The target is a bacterial DUF7508 domain-containing protein, represented by this sequence: MGKMSKKLRATDSNVEKVPNTSGVYILNRGDKSKYVGSAGAGNLQNRIEQQLDEKRGITSFQYRKTGSEKEARALEKKYRDRINPEQKRI

The starting binder is a nanobody, numbered sequentially along its chain: EVQLVESGGGLVQPGGSLRLSCAASDYTGKIYNMGWYRQAPGKGREFVAAISRFGNTGYADSVKGRFTISRDNSKNTVYLQMNSLRAEDTAVYYCAALVSGSSGDEYWGQGTQVTVSS

Co-folded model of the target and the binder:
């Protein structure tokens, strides 16, 4: 199956390379993973772009495409539990 | 706030084609994504197709190869070309957009009916 990408600098050039599928993503400030989220089909790329515009100080991101939104949500929970991010979404 | 207006729905026989349009207006900033969802009676709303600000497309497996989404950047309008239509494509089709400043909420049009029936 897929695996989480390496850290990619938070630039438009790197966002443009993200497939617009379902998936899970991690947003980092420096060496710390700060946020974990997921996106349904057709939304991975745009969700990452929107998050980078709204959140300050994000220096890099990672992603992993999935075959379904259900898989993305399951991975989101797994990564959130393992990484222990600084903030939770409500 | 953003307004999304769909058009192009109608009644068509199996194997036929329709082209849906969705125009976005009254927005500020960027539109990150525009796309189409559909809802048949008694079912949940399901993803059909989407196109990002960068032009990358995504499709549901059930429509891949039959439907094509495209975007006219100059008018912030997206199109859904639907070919080889089947009875199971019958639904209300909704345009949706993710716009900057919306705190992650998508905006939705009122929907346009597509009916595939002999």
């Amino acid at each position: 199956m897929g695996k989480m990408s390496k850290k990619l600098r938070a630039t438009d050039s790197n966002v443009e390379k993200v497939p617009n599928t379902s998936g899970v993503y991690i947003l980092n400030r420096g060496d710390k993973s700060k946020y974990v989220g997921s996106a349904g089909a057709g939304n991975l790329q745009n969700r990452i772009e929107q998050q980078l515009d709204e959140k300050r100080g994000i220096t890099s991101f990672q992603y992993r495409k999935t075959g379904s939104e259900k898989e993305a949500r399951a991975l989101e929970k797994k990564y959130r539990d393992r990484i222990n991010p600084e903030q939770k979404r409500i | 706030e953003v307004q999304l207006v769909e058009s192009g729905g109608g009644l068509v026989q199996p194997g036929g084609s329709l082209r849906l349009s969705c125009a976005a207006s009254d927005y500020t900033g960027k539109i990150y994504n525009m796309g189409w969802y559909r809802q048949a009676p008694g079912k949940g709303r399901e993803f059909v197709a989407a196109i990002s600000r960068f032009g990358n497309t995504g499709y549901a497996d059930s429509v891949k190869g039959r439907f094509t989404i495209s975007r006219d950047n100059s008018k912030n309008t997206v199109y859904l070309q639907m070919n080889s239509l089947r009875a199971e494509d019958t639904a209300v089709y909704y345009c949706a957009a993710l716009v900057s400043g919306s705190s992650g909420d998508e905006y939705w049009g009122q929907g346009t009916q597509v009916t595939v029936s002999s």

All complexes described here are computer models, so both the structures and the binding outcomes are predictions rather than measurements.

The first trial makes two changes, G58D in CDR2 and L98S in CDR3, and the result is a predicted gain. The binder's Gly58 only grazes target Asn20, whereas Asp58 rests against target Thr21 and Gly42 and hydrogen-bonds to the Gly42 backbone. At position 98, a leucine lying against target Asn46 and Gln50 gives way to a serine that hydrogen-bonds to Asn46. Small polar side chains plausibly suit these polar surroundings, although some contacts disappear elsewhere, including the salt bridge from binder Lys30 to target Glu49. This design becomes the reference, the best so far and the basis for further changes.

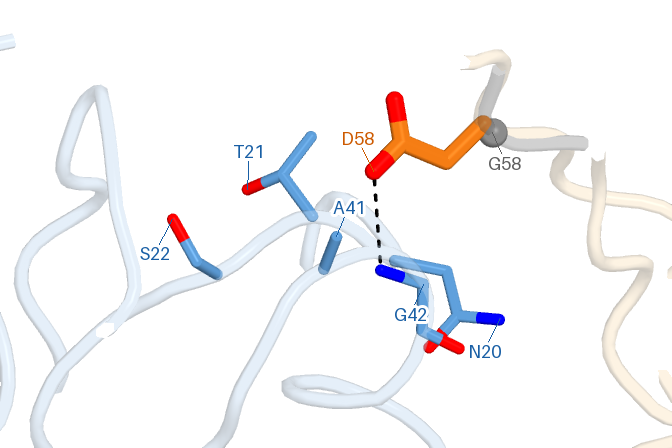
G58D beside target Asn20, Thr21 and Gly42, with the old side chain in gray, the new one in orange and target residues in blue. Only one of the repeated predictions is pictured each time, with dashes for its possible hydrogen bonds; the description keeps to bonds found in a majority of the models.

Trial 2 combines N33H in CDR1 with F54K in CDR2 and is expected to hurt badly. The variant cannot be placed reliably on the target. In the reference, binder Asn33 hydrogen-bonds to target Asn20, Asn43 and the Gly42 backbone, while Phe54 covers target Val15, Glu16, Gln45 and Glu49. Histidine may not reproduce the amide's bonds, and lysine lacks a flat ring, so either could be responsible. The reference stays.

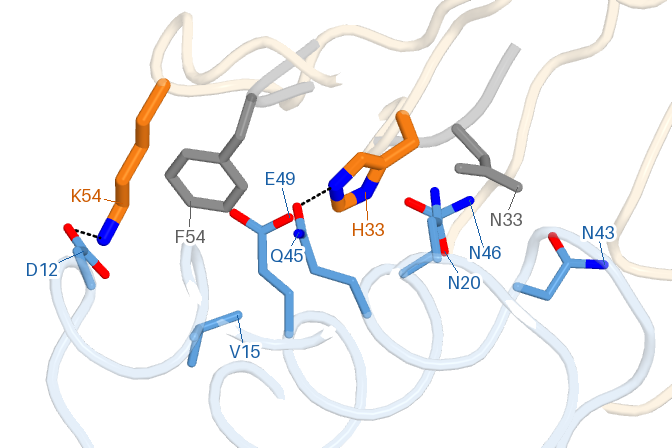
N33H and F54K with target Val15, Asn20, Asn43, Gln45 and Glu49.

Trial 3 tests S52P in CDR2, which brings a large predicted loss and leaves no dependable model of the complex. The binder's Ser52 touches target Asn20 and hydrogen-bonds to target Gln45. Proline has no hydroxyl and restricts the backbone, so it probably both removes that bond and distorts the loop. The change is discarded.

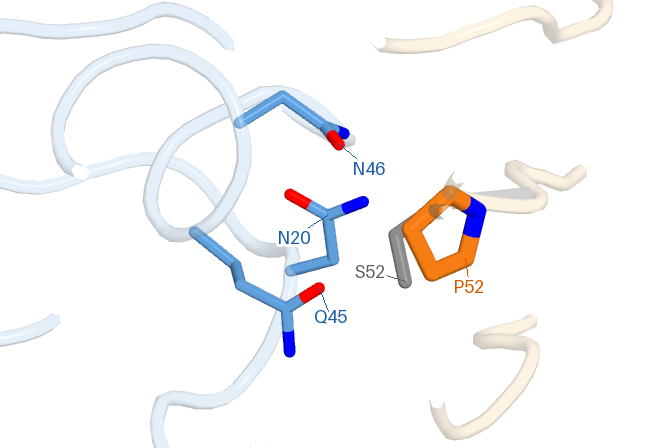
S52P near target Asn20, Gln45 and Asn46.

In trial 4, R53S and F54Y in CDR2 join S100K and E106F in CDR3, and together they are expected to help. Binder position 53 trades its salt bridge with target Glu49 for a hydrogen bond, and binder Lys30 regains its own salt bridge to that glutamate. Tyr54 keeps the contacts of the phenylalanine. Lys100 brushes target Glu54, where the serine had no steady partner, and the backbone of binder Gly101 gains a hydrogen bond to the same residue. Position 106 remains marginal, close to target Asn43. Shortening residue 53 may give Lys30 better access to Glu49, but no single change can be credited. All four enter the reference.

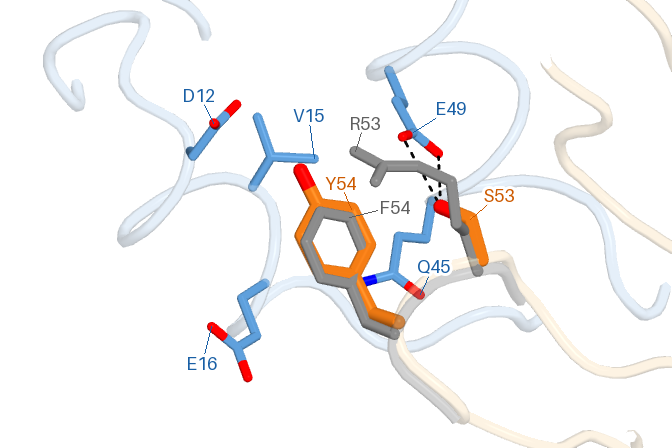
F54Y and R53S with target Asp12, Val15, Glu16, Gln45 and Glu49.

Trial 5 introduces K30R, S52T, S53H and K100R, spread over all three CDRs, for a large predicted loss. Thr52 and His53 preserve the hydrogen bonds to target Gln45 and Glu49, and Arg100 stays peripheral. Arg30, however, finds no steady partner in place of the lysine's salt bridge. Binder Tyr54 also loses target Val15, and binder Asn56 loses its bond to the backbone of target Glu16. These larger side chains may nudge CDR2 out of position, even though several substitutions look conservative. None is kept.

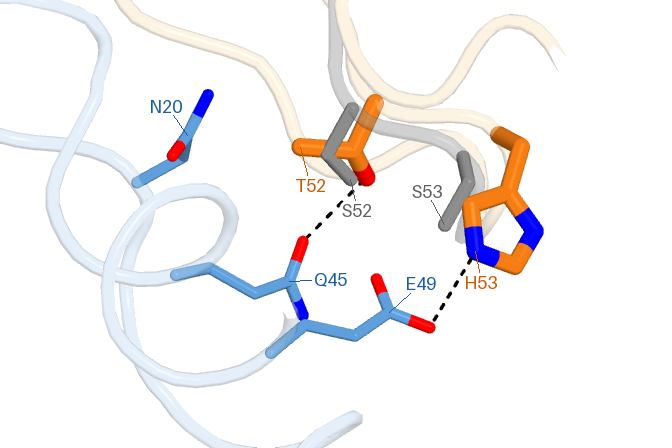
S52T and S53H beside target Asn20, Gln45 and Glu49.

Trial 6 pairs I51L in CDR2 with S103Y in CDR3 and is expected to hurt. Binder position 51 only skims target Asn20 with either side chain. Tyr103 lies against target Glu54 and bonds to it through its own backbone, more contact than the serine made. Meanwhile, binder Asn33 rearranges its bonds to target Asn46 and loses target Asn20, and binder Asn56 loses the backbone of target Val18. The added contact at the edge apparently fails to offset these central losses, and the reference stands.

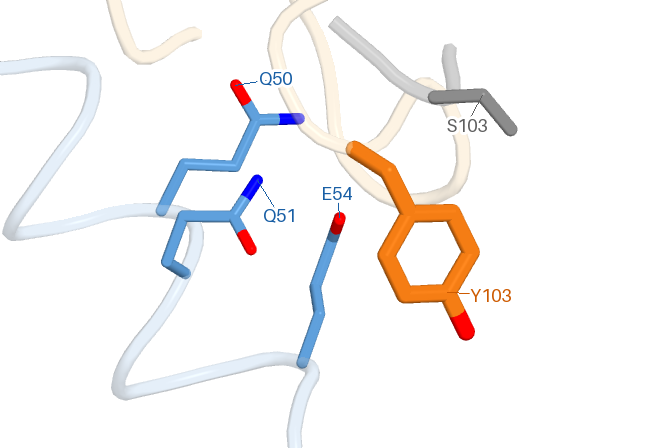
S103Y near target Gln50, Gln51 and Glu54.

The single CDR2 change N56T, in trial 7, yields a predicted gain. The binder's Asn56 hydrogen-bonds to target Gln45 and to the backbone of Glu16 and Val18. Threonine gives up the backbone bonds but keeps the one to Gln45, and it nestles against target Asn20, which binder Ser52 no longer touches. Nearby, binder Tyr54 gains a hydrogen bond to target Asp12. A compact, branched side chain probably seats this loop better, so close fit may matter more here than the bonds surrendered. The Thr56 design is the new reference.

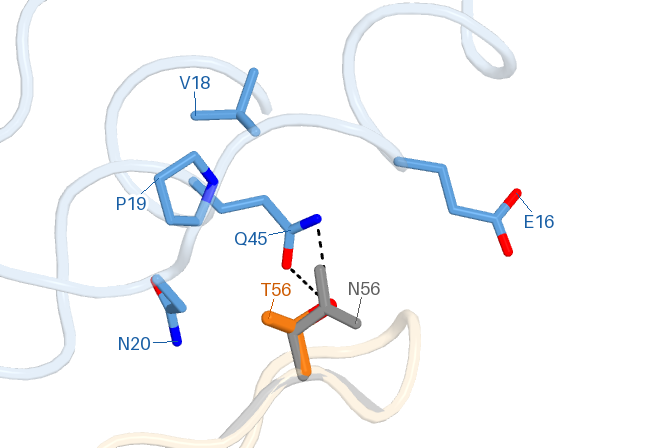
N56T among target Glu16, Val18, Asn20 and Gln45.

Trial 8 alters CDR3 with V99T, G101K, S103H and G104Y. The set is expected to hurt severely, and the binder's placement becomes uncertain. The original residues make only glancing contact with target Arg47, Gln50 and Glu54, so lost contacts explain little. Replacing two glycines with large residues could crowd the target helix or prevent the loop from adopting its shape. The reference is unchanged.

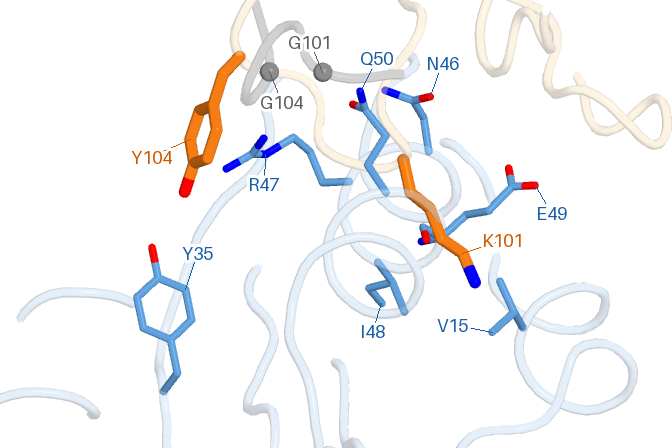
G101K and G104Y near target Asn46, Arg47 and Gln50, with the variant laid onto the earlier design's pose.

Trial 9 makes the CDR1 change Y32R, and the predicted loss is large, with no trustworthy bound arrangement. The binder's Tyr32 lies along target Glu49, Gln50 and Asp53 and hydrogen-bonds to Asp53. Arginine might seem a natural partner for these acidic residues, but the result suggests that charge cannot replace the fit of the ring and its hydroxyl. Tyrosine is retained.

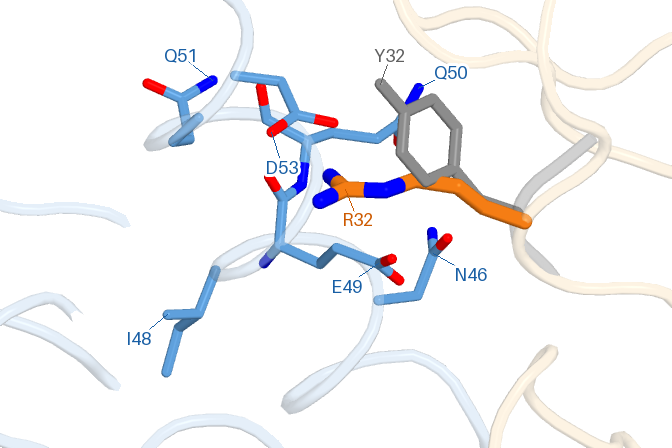
Y32R beside target Glu49, Gln50 and Asp53, with the variant laid onto the earlier design's pose.

With S103T in CDR3, trial 10 leaves predicted binding essentially unchanged. The binder's serine grazes target Glu54, and threonine grazes both Glu54 and Gln50. An extra methyl group at this loosely engaged position seems to matter little, and the reference keeps Ser103.

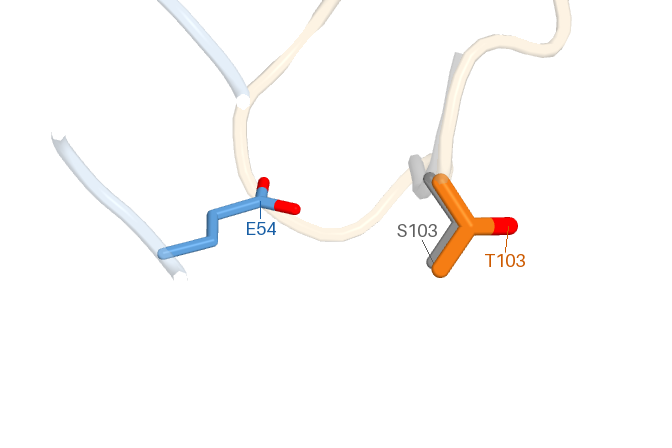
S103T next to target Glu54.

Trial 11 applies N33M, Y54L, S98L and S102L across the three CDRs, at a heavy predicted cost. No reliable complex emerges. Methionine cannot reproduce the hydrogen bonds of binder Asn33, while the leucines remove the Tyr54 bond to target Asp12 and the Ser98 bond to target Asn46. Binder Ser102 has little contact to lose. Since the starting design accommodates Leu98, positions 33 and 54 are likelier causes, though neither is isolated. The set is dropped.

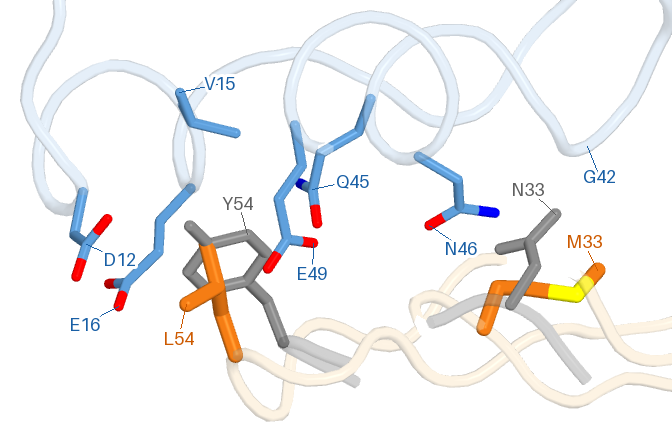
Y54L and N33M with target Asp12, Val15, Gly42, Gln45 and Asn46.

In trial 12, K30L, Y32W and N33L in CDR1 accompany S53A in CDR2. A large loss is predicted, and the model cannot settle on a binding position. The changes remove the groups that bond to target Glu49 and Asp53, along with the amide that links target Asn20, Gly42 and Asn43. Tryptophan keeps an aromatic ring, but this more hydrophobic surface probably leaves polar target groups without partners. The reference remains as it is.

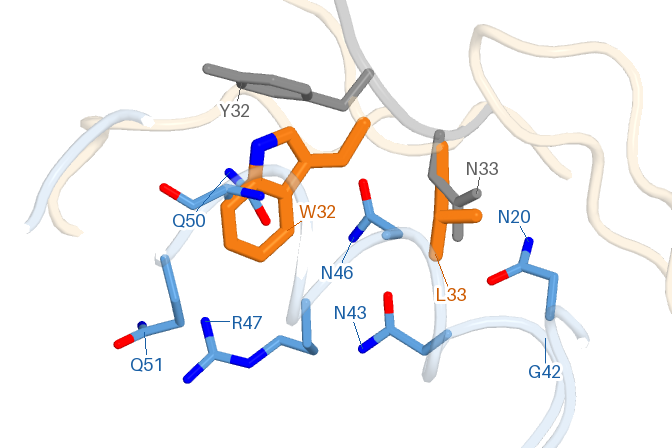
Y32W and N33L near target Asn20, Asn43, Asn46 and Gln50, with the variant laid onto the earlier design's pose.

Trial 13 combines K30R and N33Y in CDR1 with S53W and T56Q in CDR2, and is expected to hurt greatly. Arg30 keeps the salt bridge to target Glu49 this time. Tyr33 touches target Gly42, Asn43 and Asn46 but makes none of the asparagine's hydrogen bonds, and Trp53 loses the bond to Glu49. Gln56 exchanges target Gln45 for the backbone of Glu16, Val18 and Asn20. Binder Tyr54 also parts from target Asp12, Val15 and Glu49, suggesting that the added bulk displaces CDR2. Nothing is carried forward.

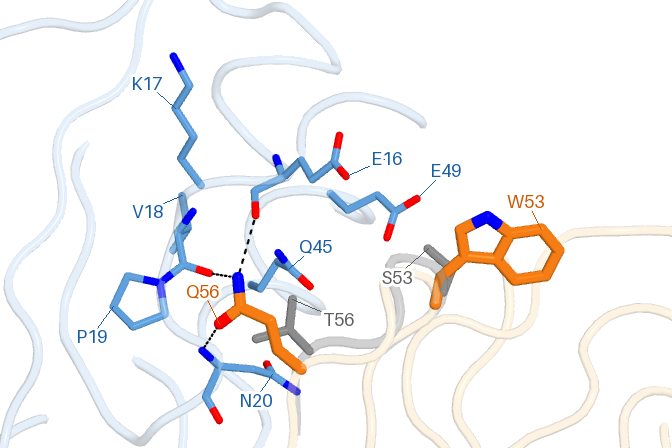
T56Q and S53W with target Glu16, Val18, Asn20, Gln45 and Glu49.

Trial 14 brings together K30R, N33D, S53A and Y54N in CDR1 and CDR2, giving a steep predicted loss and no convincing placement. Aspartate resembles binder Asn33 in shape, but its charged side chain cannot donate a hydrogen bond to the backbone of target Gly42. Ala53 lacks the hydroxyl that binds target Glu49, and Asn54 lacks the ring that covers target Val15 and Gln45. Arg30 at least preserves the charge. The causes cannot be separated, and the reference holds.

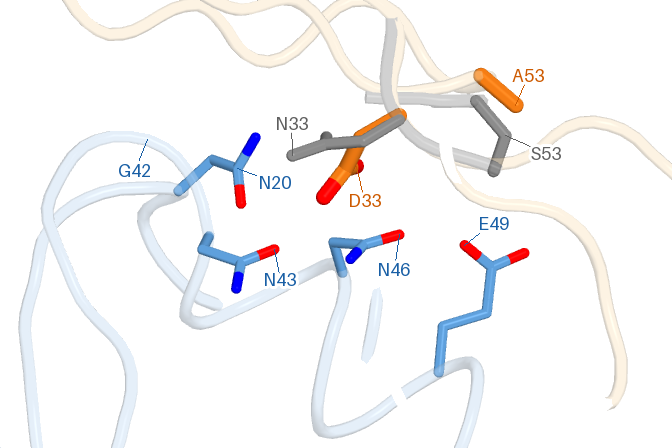
N33D and S53A near target Asn20, Gly42, Asn43 and Glu49, with the variant laid onto the earlier design's pose.

Trial 15 restores the original CDR2 glycine with D58G, which is expected to hurt. The binder's Asp58 rests against target Asn20, Thr21 and Gly42 and bonds to the Gly42 backbone, whereas glycine manages only a faint contact with Asn20. Because this reversal is made alone, it shows that the aspartate contributes to predicted binding in its own right, probably by bridging the two target loops. Asp58 stays.

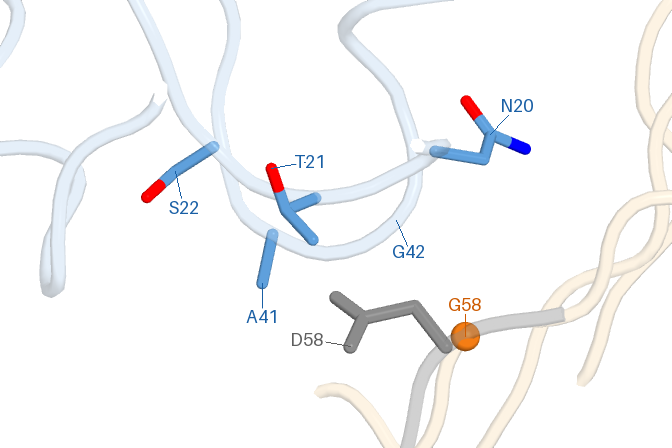
D58G beside target Asn20, Thr21 and Gly42.

Trial 16 couples Y32N in CDR1 with I51Y in CDR2. The predicted loss is large, and the bound arrangement is unresolved. Asparagine is probably too short to follow the binder's tyrosine along target Glu49, Gln50 and Asp53. Binder Ile51 scarcely meets the target, but a bulky ring there could disturb CDR2. The outcome agrees with the sensitivity of position 32 seen in trial 9, without proving it the cause. Neither change is adopted.

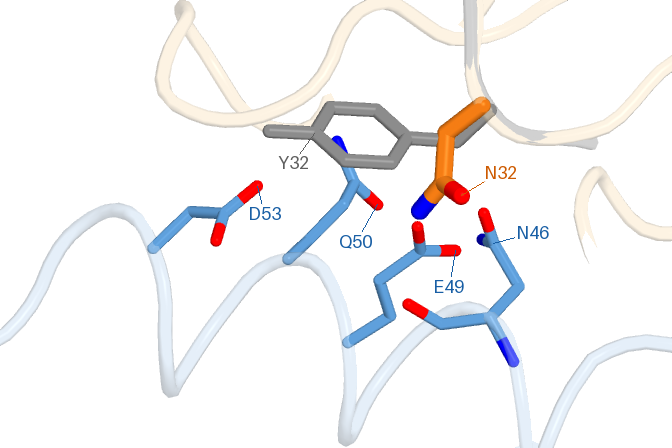
Y32N near target Glu49, Gln50 and Asp53, with the variant laid onto the earlier design's pose.

The best design overall comes from trial 7. It carries R53S, F54Y, N56T, G58D, L98S, S100K and E106F, and has a confidently modeled interface and a large predicted gain over the start.

Its sequence is: EVQLVESGGGLVQPGGSLRLSCAASDYTGKIYNMGWYRQAPGKGREFVAAISSYGTTDYADSVKGRFTISRDNSKNTVYLQMNSLRAEDTAVYYCAASVKGSSGDFYWGQGTQVTVSS

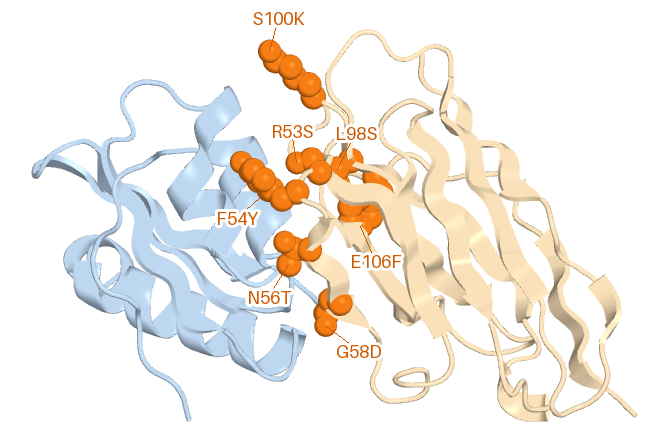
The whole final complex, with the target in pale blue, the binder in pale orange and side chains that differ from the start as orange spheres.

Against this target, the predictions favor a closely fitted, mostly polar surface built from CDR1 and CDR2, with two aromatic rings. Binder Tyr32 lies along the target helix bearing Glu49, Gln50 and Asp53, and Tyr54 spans target Val15, Glu16, Gln45 and Glu49 while reaching Asp12. Between them, binder Asn33 supplies a neutral amide to target Asn20, Gly42, Asn43 and Asn46. Every variant replacing Asn33 fares poorly, though always alongside other changes.

Around these residues, the models favor small hydroxyl-bearing side chains on the binder: Ser52 and Thr56 for target Gln45, Ser53 for Glu49 and Ser98 for Asn46. Binder Lys30 adds a positive charge at Glu49, while Asp58, Phe47 and Ala50 gather around target Gly42. Single changes give the clearest support for Tyr32, Thr56 and Asp58.

The predictions argue against proline at binder position 52, arginine at 32 and glycine at 58. Less directly, they discourage removing the ring at 54, replacing hydrogen-bonding groups with hydrophobic ones, and adding bulk at 33, 53 or the CDR3 glycines.